Biochemist: An arginine stands out among the methionines and histidines of this site on the Neisseriaceae copper chaperone PCu(A)C.

The target is: MKKTVFTLAAALLCNMAMAQGIETSEVYARPTVEGMHASGVFLNFNNTDKQNDKLIGAEVDAKLATAQIHNHINENGVMKMREVKGGVDLPAGQTQAFKPGSYHIMLMNLQKTLKVGDTFPLTLKFERNKPQTVTVTVKEMGHMAGHQHGKHEHKH

The starting minibinder is: MLRIRFDPKNPWSIFVEAVRKLEGKGVRREGDEIVVPLSSSPEEREKIYKELREALKEVLREKYKNVPDSVVDDIVSELRAVVDKL

How do they meet?

Structural biologist: All structures and outcomes here are computed predictions, with nothing measured experimentally. That arginine, target Arg30, forms a salt bridge with Glu78 in the binder's third helix. The binder's first strand pairs with the backbone of target Met79, and its loops cover target Val33, Met36 and Met81.

Biochemist: What happens with S70N, E78R and K85M, all in that helix?

Structural biologist: The variant ranks far lower, with no reliable pose. Binder Glu78 offered target Arg30 an opposite charge, so an arginine there may be repelled, though the other edits could contribute.

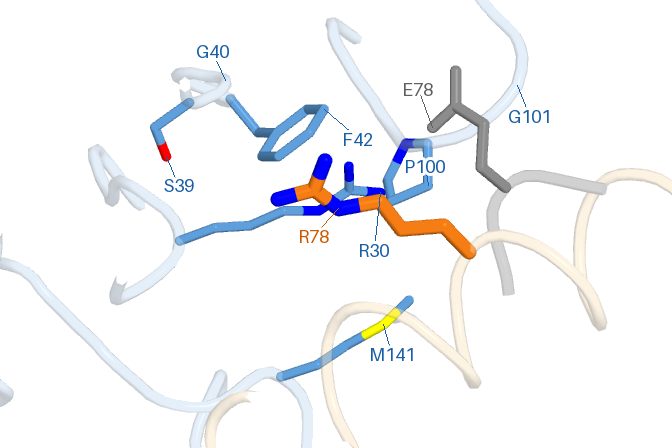
E78R overlaid on the earlier pose near target Arg30 and Phe42, with the old side chain gray, the new orange and target residues blue. Only one of the repeated predictions is pictured each time, with dashes for its possible hydrogen bonds; the text goes by what most predictions agree on, which may be fewer bonds.

Biochemist: How about R5K and K85P?

Structural biologist: The pair is computed to be unfavorable, and its placement is uncertain. Binder Lys5 keeps a positive charge where Arg5 faced target Lys80. Proline may distort the helix end, where binder Lys85 hydrogen-bonded to the backbone of target Gly101.

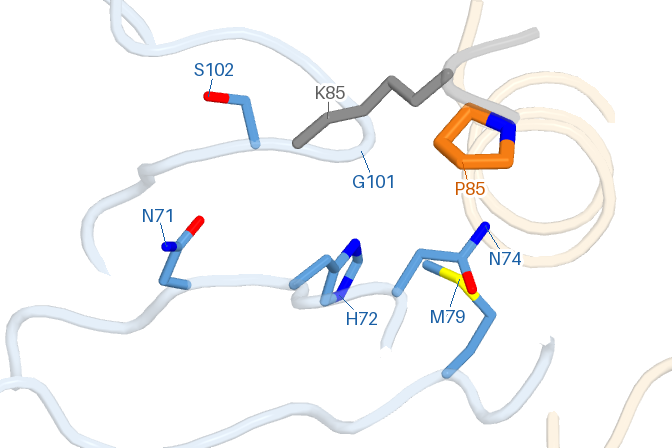
K85P near target Gly101 and Ser102.

Biochemist: And E78H with A81I?

Structural biologist: This ranks much lower and yields no trustworthy complex. Histidine lacks the negative charge that suited target Arg30, and isoleucine may crowd target Pro100, where binder Ala81 rested.

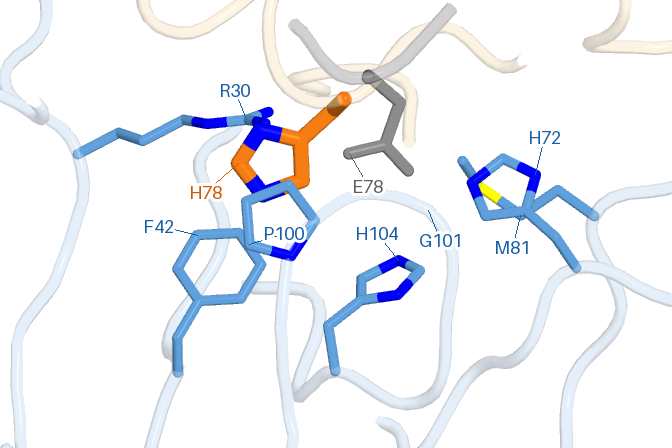
E78H overlaid on the earlier pose near target Arg30, His72 and Pro100.

Biochemist: What do R5E, A81G and V82I do?

Structural biologist: They rank higher, giving us the current lead. In the first strand, binder Glu5 removes the like-charge pairing with target Lys80 and forms a salt bridge with target Arg82. Binder Gly81 only grazes target Pro100, while binder Ile82 retains target His72 and Met79 and reaches Gly101. Better charge matching and fuller packing may both help.

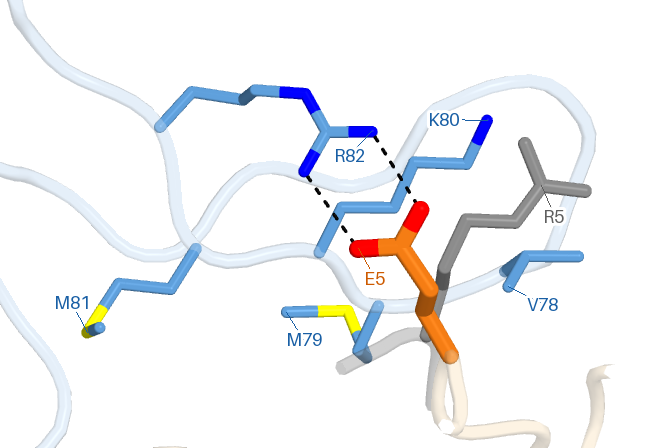
R5E beside target Lys80 and Arg82.

Biochemist: What about R3D, Y64Q and D74V?

Structural biologist: They are computed to be strongly unfavorable, leaving the docking unresolved. Binder Arg3 lay against target Val78, binder Tyr64 covered target Val33, Gly35 and Met36, and binder Asp74 met target Arg30. Losing the aromatic cover is one possible cause.

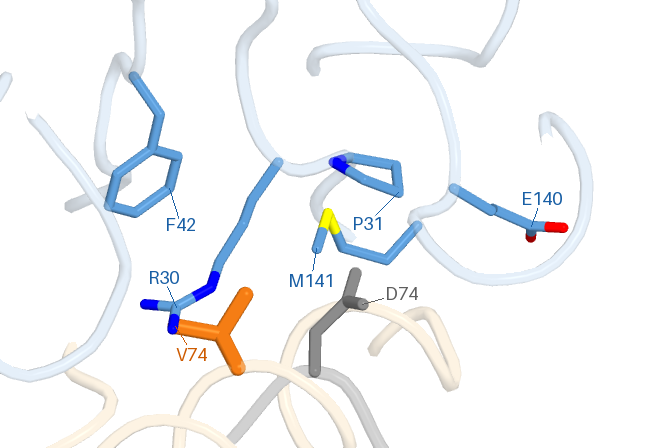
D74V overlaid on the earlier pose near target Arg30 and Met141.

Biochemist: And D73N with D74S, in the third helix?

Structural biologist: This variant ranks higher and becomes the current lead. Binder Asp73 had no stable contact, whereas Asn73 hydrogen-bonds to target Glu140. Binder Ser74 stays against target Arg30, adds Pro31 and bonds to the Met141 backbone. Neutral polar groups may fit better near that acidic loop residue.

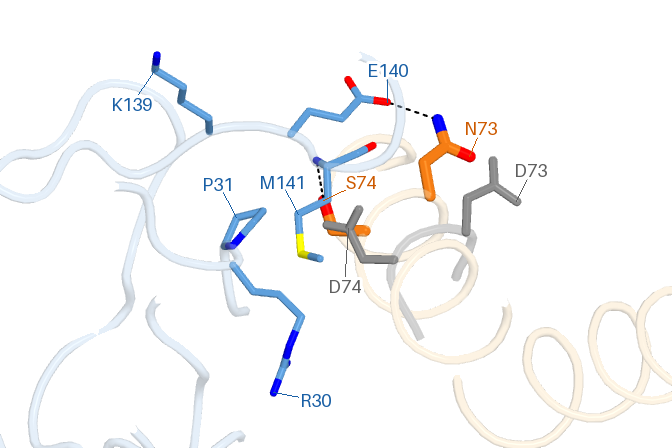
D74S and D73N near target Arg30, Glu140 and Met141.

Biochemist: How do N10D, P11V and I75K fare?

Structural biologist: They rank far lower, with no dependable pose. Binder Asn10 only brushed target Met81, but loop residue Pro11 nestled against target Met81, Met106 and Met108. Binder Ile75 touched target Arg30 and Met36, where lysine would bring like charge and a poorer nonpolar fit.

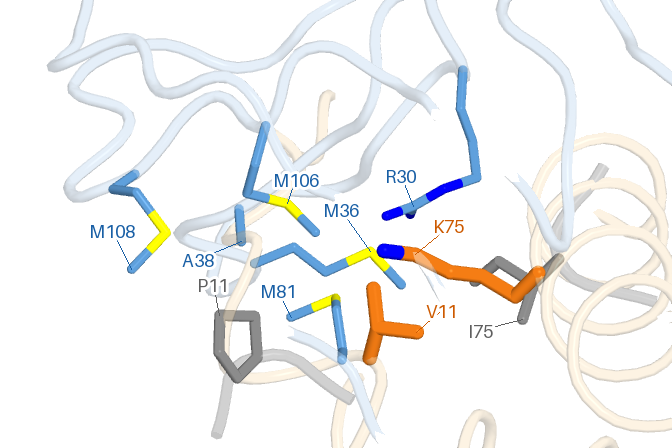
P11V and I75K overlaid on the earlier pose near target Arg30, Met36 and Met106.

Biochemist: What of L60F and S70T?

Structural biologist: The combination is computed to be unfavorable. Phe60, in the binder's second helix, contacts target Met36 more fully than leucine did, and binder Thr70 still touches target Glu140. Binder Asn73 loses its bond to that glutamate, but the cause of the drop is unclear.

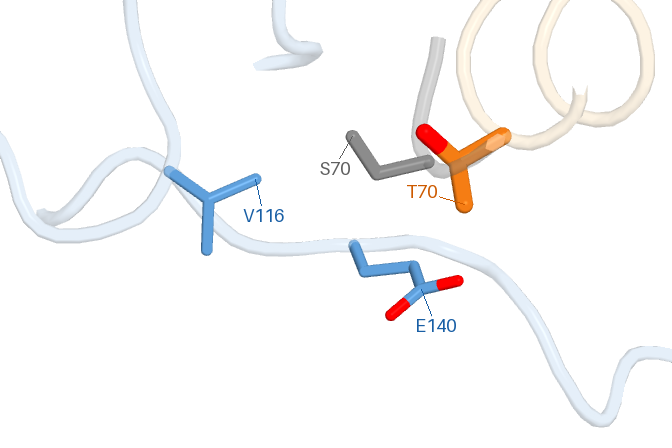
S70T near target Val116 and Glu140.

Biochemist: And F6Y with N73D?

Structural biologist: The ranking is about level, so the current lead stays. Neither ring at binder position 6 holds a steady contact. Binder Asp73 gives up the bond to target Glu140, suggesting that this bond is dispensable and that Ser74 may have mattered more earlier.

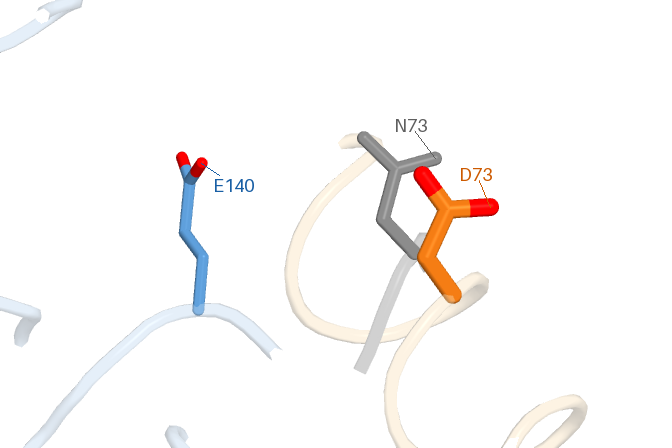
N73D beside target Glu140.

Biochemist: What comes of E33K, P68A and D69S?

Structural biologist: They rank lower. In the binder's third strand, Lys33 touches target Val78 as glutamate did, and binder position 69 still just skims target Glu140. Binder Ala68 has less contact with target Val33 than proline had and may loosen its loop.

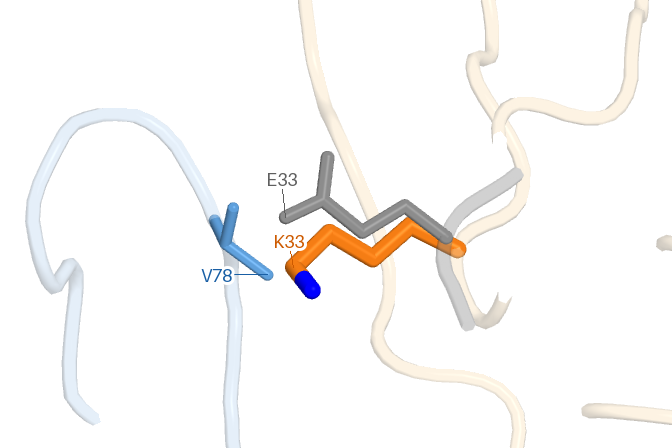
E33K beside target Val78.

Biochemist: How about the loop edits F6D and W12Y?

Structural biologist: They are computed to be favorable, and this becomes the current lead. Binder Trp12 lay against target His72 and Met81. Tyr12 keeps those, reaches Met106 and hydrogen-bonds to target His70 and His104, so its hydroxyl plausibly explains the gain. Binder Asp6 makes no lasting contact, though it could act indirectly. The strand pairing also changes: binder Met1 bonds to the backbone of target Gly77 and Met79, while binder Glu5 loses its contacts.

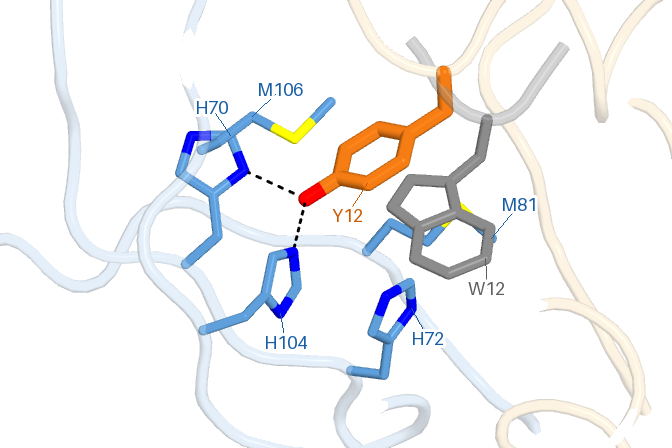
W12Y among target His70, His72, Met81 and His104.

Biochemist: And L2M, V67W and V71F?

Structural biologist: That variant ranks much lower. Binder Met2 still meets target Met79, and binder Trp67 still meets target Val33, but binder Phe71 loses target Thr32. The pose shifts, breaking binder Met1's strand pairing and binder Tyr12's bond to target His70. The larger rings may be too bulky for this target loop.

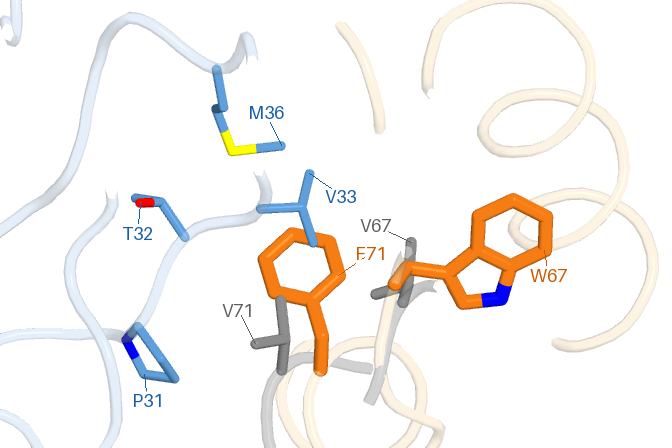
V71F and V67W near target Pro31, Val33 and Met36.

Biochemist: What happens with I4L, I14Y and S70K?

Structural biologist: The set is computed to be unfavorable. Binder Leu4 recedes from target Met81. In the first helix, binder Tyr14 trades packing on target Met36 for a hydrogen bond to target Arg30. Binder Lys70 touches target Glu140 without a salt bridge. Binder Tyr12 also loses its bond to target His70, which may contribute.

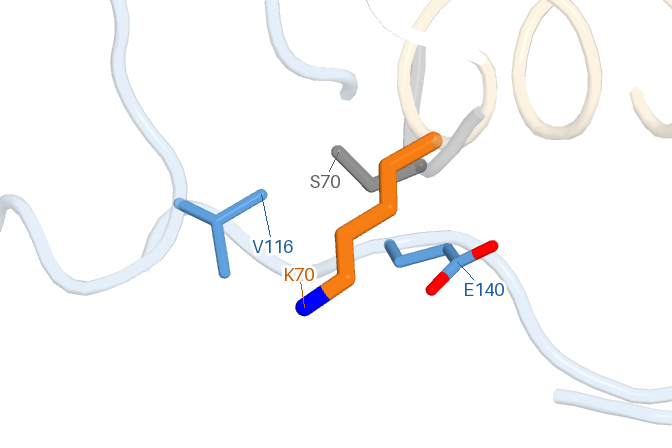
S70K near target Val116 and Glu140.

Biochemist: What about D69S, E78L and K85R?

Structural biologist: These rank lower. Binder Ser69 loses a marginal contact with target Glu140, and binder Arg85 adds target Ser102 to Gly101. Binder Leu78 rests on target Pro100 but cannot form the salt bridge with target Arg30, the likeliest cost.

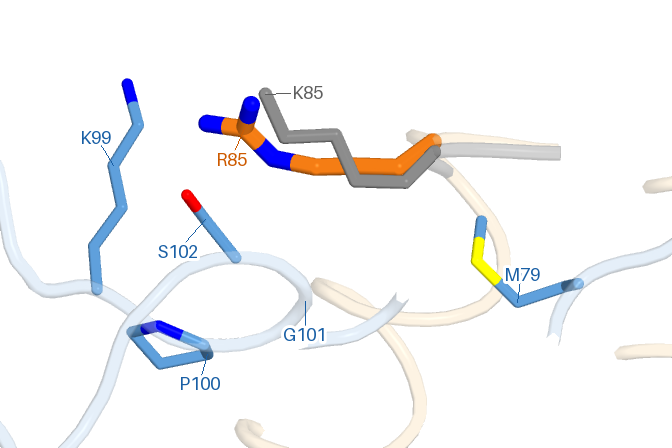
K85R near target Lys99, Gly101 and Ser102.

Biochemist: And E78L with M1N and L2I?

Structural biologist: This is computed to be very unfavorable. Binder Leu78 contacts target Arg30, Phe42, Pro100 and Met141, again without the salt bridge. Binder Asn1 and Ile2 merely graze target Gly77, losing the former backbone pairing and packing at target Met79. That may deepen the loss.

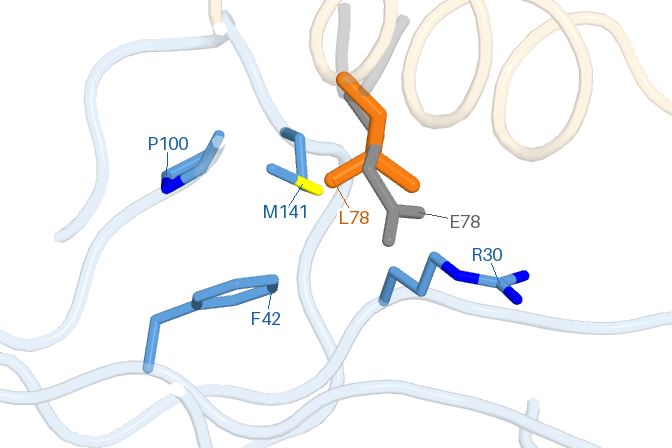
E78L among target Arg30, Phe42, Pro100 and Met141.

Biochemist: How do S70N, S77V and L86A fare?

Structural biologist: They rank higher and are carried forward. Binder Asn70, Val77 and Ala86 keep their predecessors' partners, target Glu140, Met141 and Met79 respectively. Valine may suit methionine better than serine does, and binder Glu78 gains packing on target Arg30, but the contacts single out no cause.

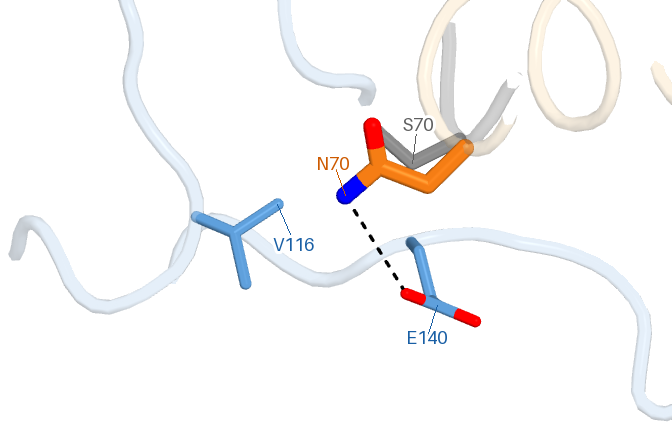
S70N near target Val116 and Glu140.

Biochemist: Which design is best overall?

Structural biologist: This last variant, which ranks far higher than the start and has a confidently predicted interface. It carries R5E, F6D, W12Y, S70N, D73N, D74S, S77V, A81G, V82I and L86A.

Its sequence is: MLRIEDDPKNPYSIFVEAVRKLEGKGVRREGDEIVVPLSSSPEEREKIYKELREALKEVLREKYKNVPDNVVNSIVVELRGIVDKA

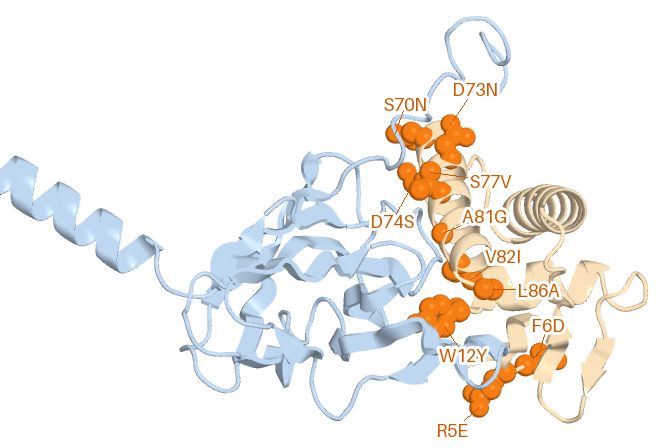
The final complex, with the target pale blue, the binder pale orange and side chains changed from the start as orange spheres.

Biochemist: So what does this target want from a binder?

Structural biologist: Edits always come in groups, so individual preferences are inferred. The predictions favor glutamate at binder position 78 facing target Arg30, tyrosine at 12 bonding to target His70 and His104, and small, polar serine at 74 by the target Met141 backbone. They also favor the binder's first strand pairing with target Gly77 and Met79.

Around these, they favor nonpolar packing: binder Ile4, Pro11 and Ile82 against the methionines of the target's strands, binder Val77 against target Met141, and binder Tyr64, Val67, Val71 and Ile75 along the target loop from Arg30 to Met36.

They argue against losing the acid at binder position 78, placing positive charge beside target Arg30, adding bulky rings at binder positions 67 and 71, or disturbing the strand pairing.